Design review of an antibody Fv against a Fis family transcriptional regulator

The starting design is an antibody Fv that sits against a helix and neighbouring loops of a Fis family transcriptional regulator from Alteromonadales. The target sequence may be a single domain of that protein. All structures here are computed, and every effect on binding is predicted from them rather than measured.

Target sequence: MTKTQKQRDKQIRAALTKACESIKDSVAGFSYLTHTVDLNNEANTLKVNCYFEDTIVLNNADSEIEHLKSIILSQLASIKLPIKPSHIVFFAN

Starting design: VH: QVQLQESGPGLVKPSETLSLTCTVSGFTRGYKVDHWVRQAPGKGLEWLGVIYGTIVAFYNTPFTSRLTISVDTSKNQFSLKLSSVTAADTAVYYCAREVDDALLHWGQGTLVTVSS VL: EIVLTQSPDFQSVTPKEKVTITCRASQSVITSLHWYQQKPDQSPKLLIKHASTLESGIPSRFSGSGSGTDFTLTINSLEAEDAATYYCQQSYAVLLTFGQGTKLEIK

Binder residues carry H: for the heavy chain or L: for the light chain, and target residues have no prefix. Numbering runs sequentially along each chain and follows no antibody scheme.

The heavy chain covers the helix. H:Tyr31, H:Tyr52 and H:Val56 gather around Leu73, while H:Arg29 forms a salt bridge with Asp62. On the loop that follows, H:Phe58 and L:Val94 meet Pro82, and Lys84 is held by H:Asp101 and the backbone of L:Ser91. L:Tyr92 reaches a separate stretch at Asn41 and Asn44. Each round tests an edit against the parent sequence, meaning the best design so far.

Round 1. L:Ala93Gly removes a methyl group from a CDR-L3 residue that only grazes Asn44 and Lys84. The variant ranks lower. It cannot be placed reliably on the target, so its contacts are unknown. Glycine may loosen the loop that presents the neighbouring contact residues.

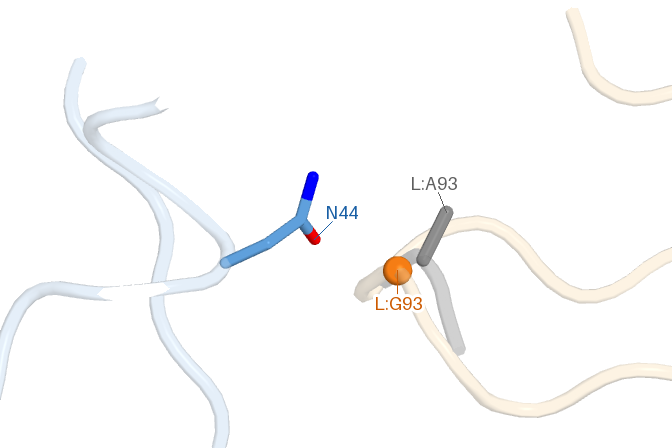
L:Ala93Gly beside Asn44, with the old side chain in gray, the new one in orange and the target in blue. The close-ups each come from a single predicted structure, whose polar contacts are dashed; some don't hold up in repeat predictions, and the text doesn't count them.

Round 2. L:Ser91Ala takes the hydroxyl from a CDR-L3 residue whose backbone hydrogen-bonds to Lys84. Predicted affinity is essentially unchanged, and the parent sequence keeps serine. Alanine makes the same backbone bond, which suggests that the hydroxyl adds little.

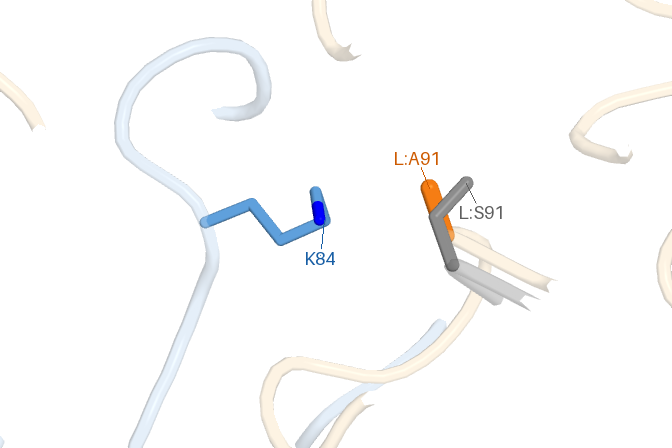
L:Ser91Ala beside Lys84.

Round 3. H:Tyr52Leu puts a branched aliphatic side chain in place of the CDR-H2 ring that rests against Leu73, Lys84 and Pro85. The predicted loss is large. No dependable binding geometry emerges. Leucine is hydrophobic, but it probably lacks the reach and flat face needed to cover this patch.

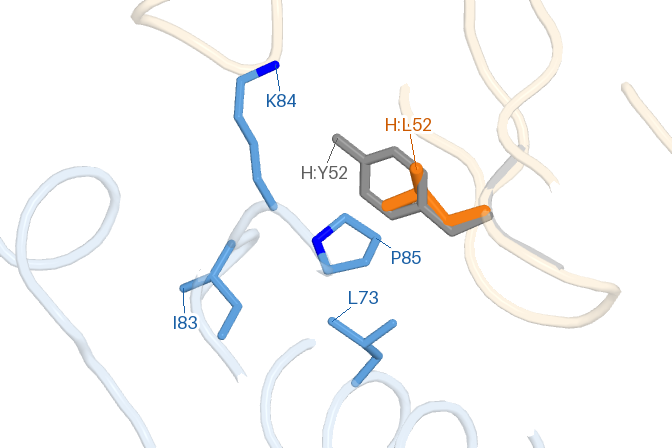
H:Tyr52Leu overlaid on the parent's pose, with Leu73, Ile83, Lys84 and Pro85.

Round 4. H:Phe58Tyr adds a hydroxyl to the CDR-H2 ring lying against Pro82. Predicted affinity increases greatly, and this variant becomes the parent sequence. Tyrosine meets the same proline, so the contacts do not explain the gain. Aromatic faces generally pair well with proline rings, and the hydroxyl may suit a partly exposed edge of the interface.

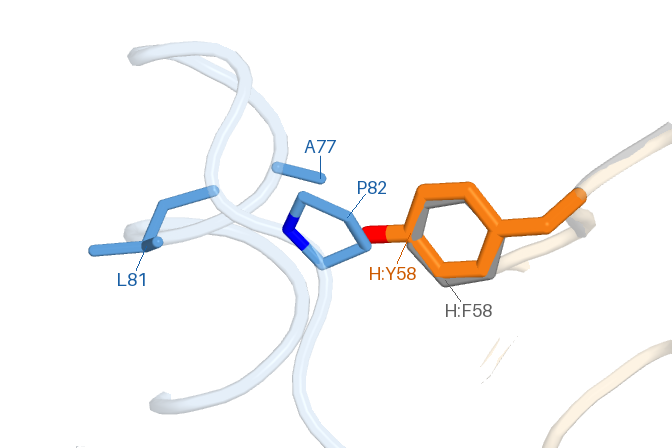
H:Phe58Tyr with Ala77, Leu81 and Pro82.

Round 5. H:Tyr52Lys brings a flexible, positively charged side chain to a position that now touches Leu73 and Pro85. It ranks far lower, and the model gives no trustworthy placement. A likely cost is the loss of the ring, compounded by a charge facing nonpolar residues close to Lys84.

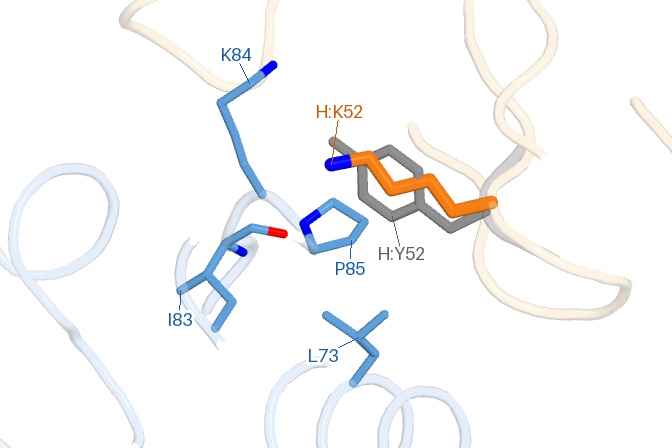
H:Tyr52Lys laid onto the parent's pose near Leu73, Ile83, Lys84 and Pro85.

Round 6. H:Tyr52Asn offers a short, neutral amide where the ring meets Leu73 and Pro85. This is expected to hurt badly. The bound arrangement is uncertain, but asparagine is presumably too small and polar to cover those hydrocarbon surfaces.

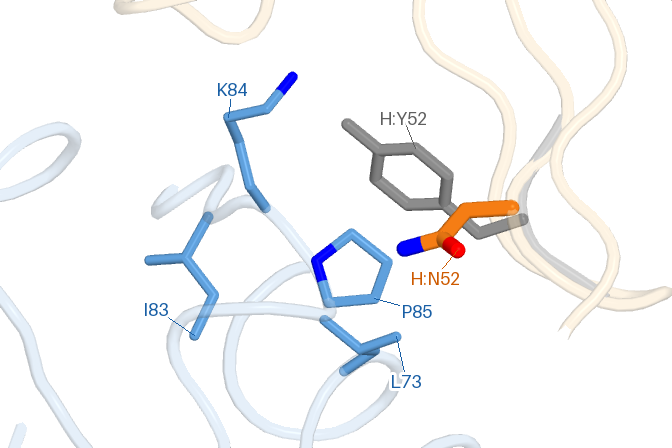
H:Tyr52Asn superimposed on the parent's pose, with Leu73, Ile83, Lys84 and Pro85.

Round 7. L:Tyr92His shrinks the CDR-L3 ring that hydrogen-bonds to Asn41 and leans on Asn44. Predicted affinity decreases. Histidine keeps the Asn44 contact but loses the bond to Asn41, probably because it cannot reach as far as the tyrosine hydroxyl.

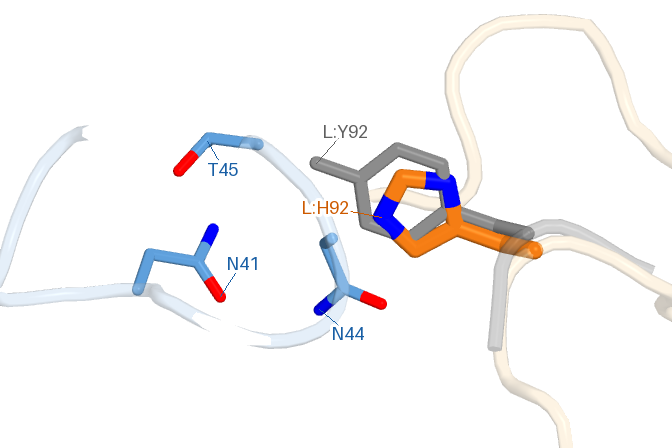
L:Tyr92His with Asn41, Asn44 and Thr45.

Round 8. L:Val94Gln places a longer, polar side chain in CDR-L3, where valine nestles against Pro82, Ile83 and Lys84. The result is a large predicted loss, with no reliable picture of the new contacts. Valine's compact, branched shape may fit this target loop in a way that glutamine cannot copy.

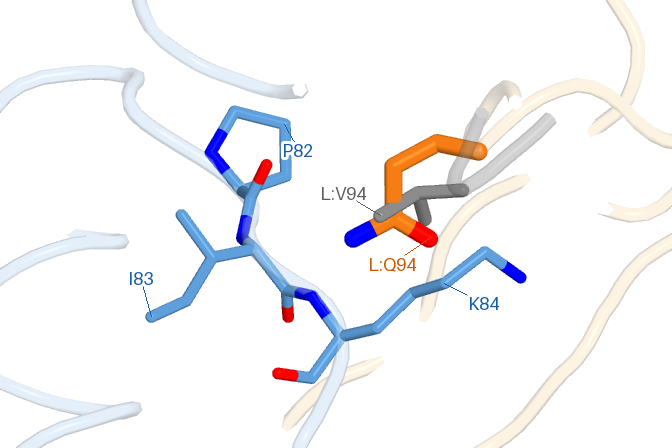
L:Val94Gln with Pro82, Ile83 and Lys84.

Round 9. H:Tyr58Met exchanges the ring on Pro82 for a flexible thioether. The variant ranks lower. Methionine still touches Pro82, but the interface shifts: H:Val33 gains contact with Pro85, H:Tyr52 with Lys84 and H:Ile55 with Ser70, while L:Val94 loses Pro82 and Lys84. The added contacts apparently fail to make up for the missing ring and the looser light-chain fit.

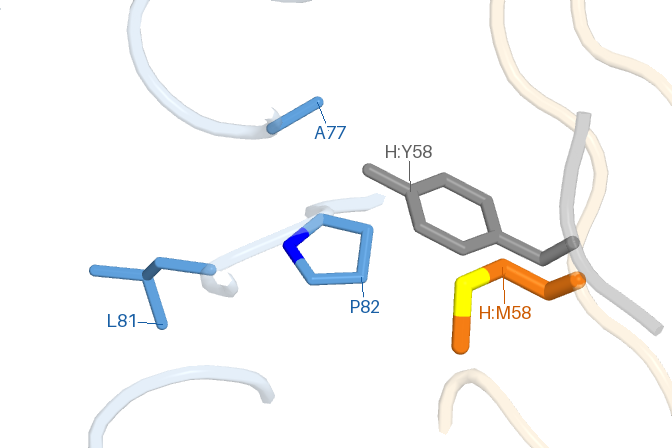
H:Tyr58Met with Ala77, Leu81 and Pro82.

Round 10. L:Val94Phe sets a large aromatic group in valine's place against Pro82, Ile83 and Lys84. Predicted affinity decreases sharply. The complex cannot be modelled with confidence. Since phenylalanine is also nonpolar, excess bulk is the more plausible problem.

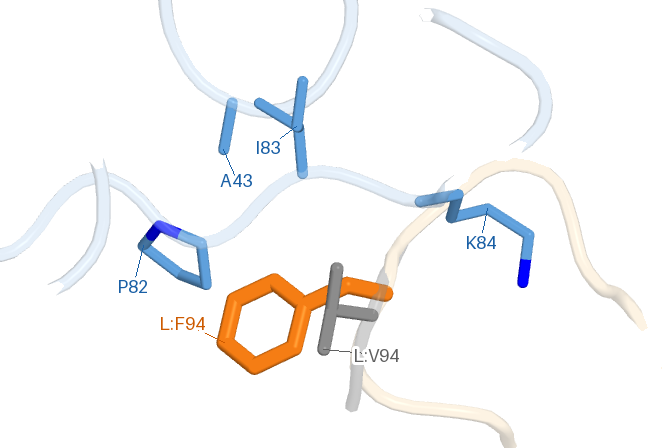
L:Val94Phe with Ala43, Pro82, Ile83 and Lys84.

Round 11. L:Ser91Glu adds a negative charge at the residue whose backbone bonds to Lys84. The edit is expected to hurt. Glutamate keeps that bond, lies along Lys84 and forms a salt bridge with it, but the bridge from H:Asp101 in CDR-H3 disappears. The acids seem to compete for the lysine, so the design may pay to bury another charge while merely swapping partners.

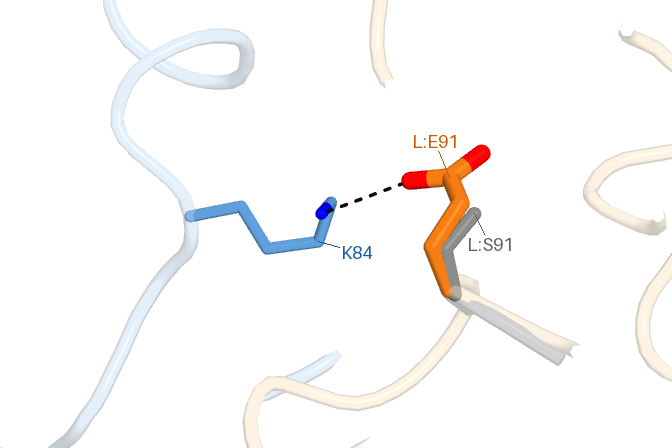
L:Ser91Glu beside Lys84.

Round 12. L:Val94Met substitutes a long, unbranched, nonpolar side chain for the valine touching Pro82, Ile83 and Lys84. It ranks far lower, and its position on the target is unresolved. Taken with glutamine and phenylalanine, this suggests a space that suits a short side chain and rejects longer ones, whether polar or not.

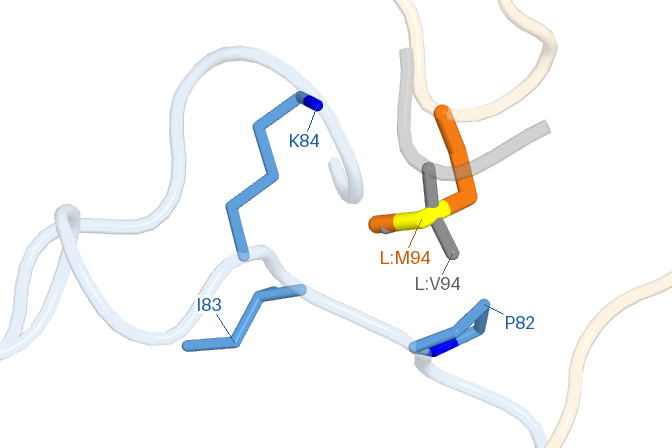
L:Val94Met with Pro82, Ile83 and Lys84.

Round 13. H:Tyr52Ser keeps a hydroxyl but removes the ring that covers Leu73 and Pro85. A large predicted loss follows, without a credible bound structure. Leucine, lysine, asparagine and serine differ widely in chemistry, so their shared lack of a broad aromatic ring is the simplest explanation.

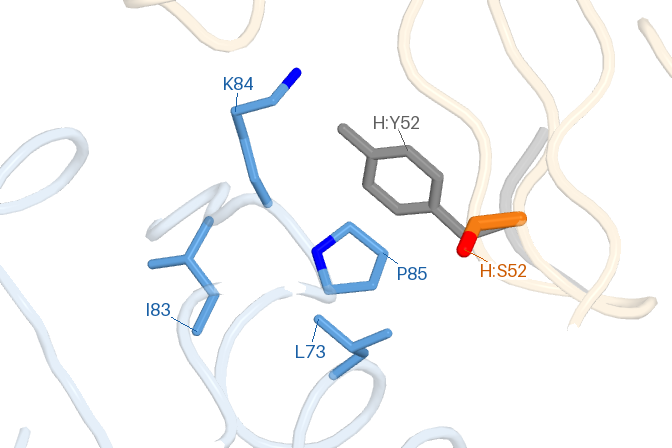
H:Tyr52Ser overlaid on the parent's pose near Leu73, Ile83, Lys84 and Pro85.

Round 14. H:Val33Phe enlarges a CDR-H1 residue that just brushes Pro85. Predicted affinity decreases steeply. The modelled placement is too uncertain to show why. The ring may crowd Pro85 or nearby binder loops, since a light contact need not mean there is room to fill.

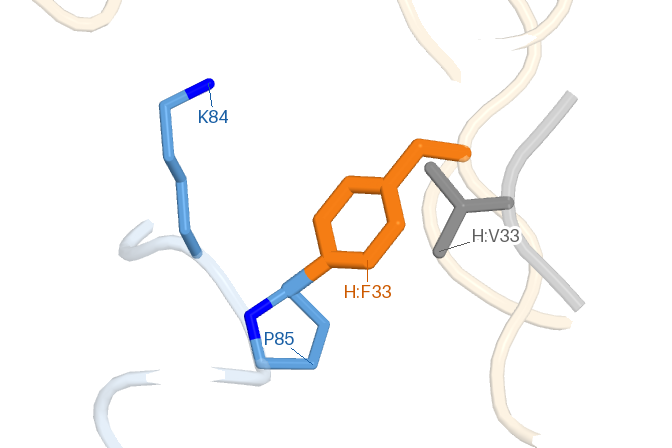
H:Val33Phe with Lys84 and Pro85.

Round 15. H:Tyr31Phe removes the hydroxyl from a CDR-H1 residue that lies against Glu66, Lys69, Leu73 and Pro85 and, in the current parent, hydrogen-bonds to Ser70. The edit is expected to help and is carried into the parent sequence. Phenylalanine keeps the packing and gives up the Ser70 bond. That bond may not have repaid the cost of stripping water from the hydroxyl.

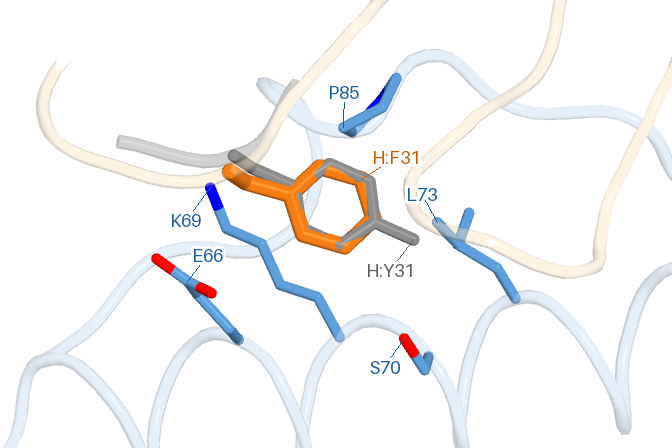
H:Tyr31Phe with Glu66, Lys69, Ser70, Leu73 and Pro85.

Round 16. H:Tyr58Glu replaces the ring on Pro82 with an acidic side chain. The variant ranks far lower. Glutamate still reaches Pro82, but L:Val94 loses its hold on Pro82 and Lys84. A carboxylate is probably a poor partner for this nonpolar surface, which would explain a heavier penalty than methionine's.

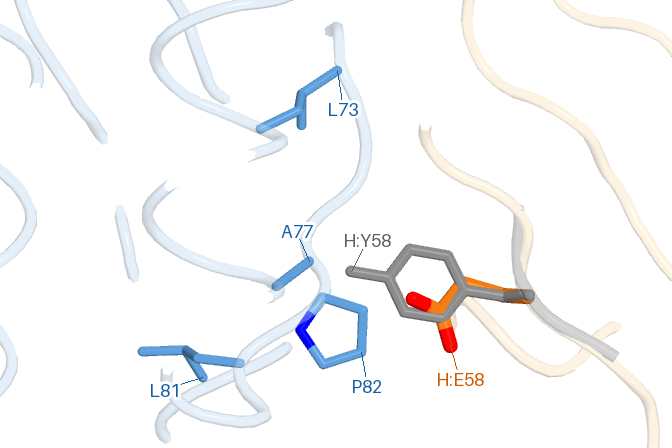
H:Tyr58Glu with Leu73, Ala77, Leu81 and Pro82.

Round 17. H:Tyr58Ile puts a branched hydrocarbon where tyrosine meets Pro82. This gives a predicted loss. Isoleucine retains that contact, but H:Val56 parts from Ser74, and L:Val94 from Pro82 and Lys84. Every non-aromatic replacement here disturbs L:Val94, suggesting that tyrosine helps seat both chains around the proline.

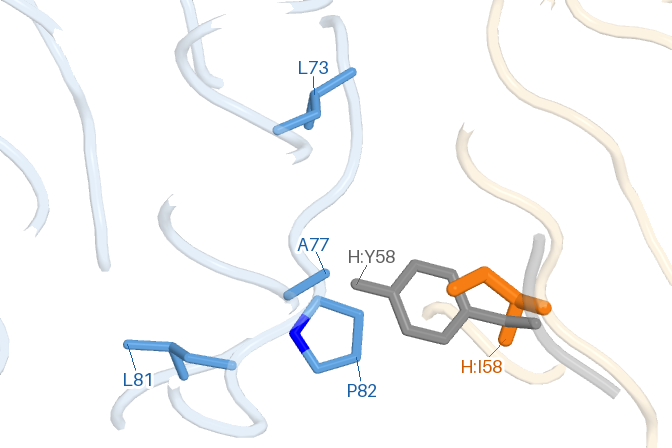
H:Tyr58Ile with Leu73, Ala77, Leu81 and Pro82.

Round 18. H:Phe31Met trades the ring against Glu66, Lys69, Leu73 and Pro85 for a flexible nonpolar chain. The two designs rank about level, and phenylalanine stays. Methionine touches Lys69, Ser70, Leu73 and Pro85 and makes a backbone hydrogen bond with Glu66. This position appears to need nonpolar bulk more than aromaticity.

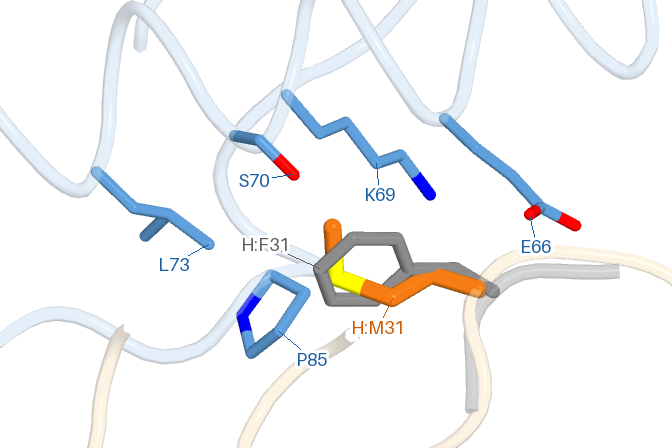
H:Phe31Met with Glu66, Lys69, Ser70, Leu73 and Pro85.

The best design overall is the one from round 15, which carries H:Phe58Tyr and H:Tyr31Phe. It ranks far higher than the start, and its interface is predicted with moderate confidence.

Final design: VH: QVQLQESGPGLVKPSETLSLTCTVSGFTRGFKVDHWVRQAPGKGLEWLGVIYGTIVAYYNTPFTSRLTISVDTSKNQFSLKLSSVTAADTAVYYCAREVDDALLHWGQGTLVTVSS VL: EIVLTQSPDFQSVTPKEKVTITCRASQSVITSLHWYQQKPDQSPKLLIKHASTLESGIPSRFSGSGSGTDFTLTINSLEAEDAATYYCQQSYAVLLTFGQGTKLEIK

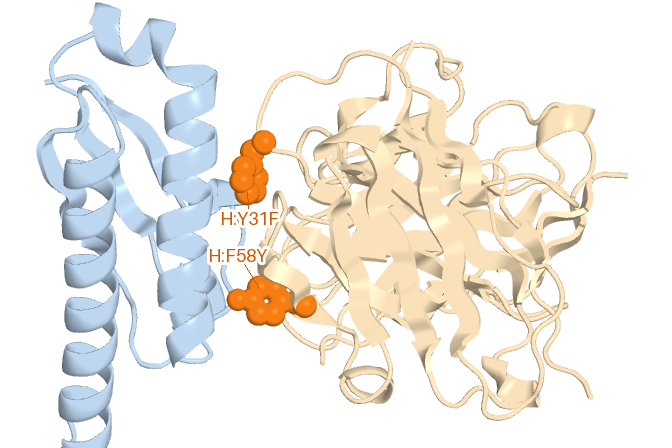
The whole final complex, with the target in pale blue, the binder in pale orange and the side chains that differ from the start as orange spheres.

The predictions favor a binder that covers the nonpolar surfaces of Leu73, Pro82 and Pro85 with closely fitted side chains. Tyrosine is preferred to everything else tried at H:52, over Leu73 and Pro85, and at H:58, over Pro82. H:31 does best with a sizeable nonpolar residue, either phenylalanine or methionine, and L:94 with a compact valine. H:Val56 adds contact with Leu73 and Ser74, though no edit tests it.

The polar part of the modelled interface centres on Lys84, which takes a salt bridge from H:Asp101 and a backbone hydrogen bond from L:91, where serine or alanine serves. Tyrosine is favored over histidine at L:92, beside Asn44. Its bond to Asn41 and the bridge from H:Arg29 to Asp62 are both absent from the final model, so neither is an established requirement.

The predictions argue against removing the rings at H:52 and H:58, lengthening L:94, placing a bulky ring at H:33, putting glycine at L:93, or adding an acid at L:91 that competes for Lys84.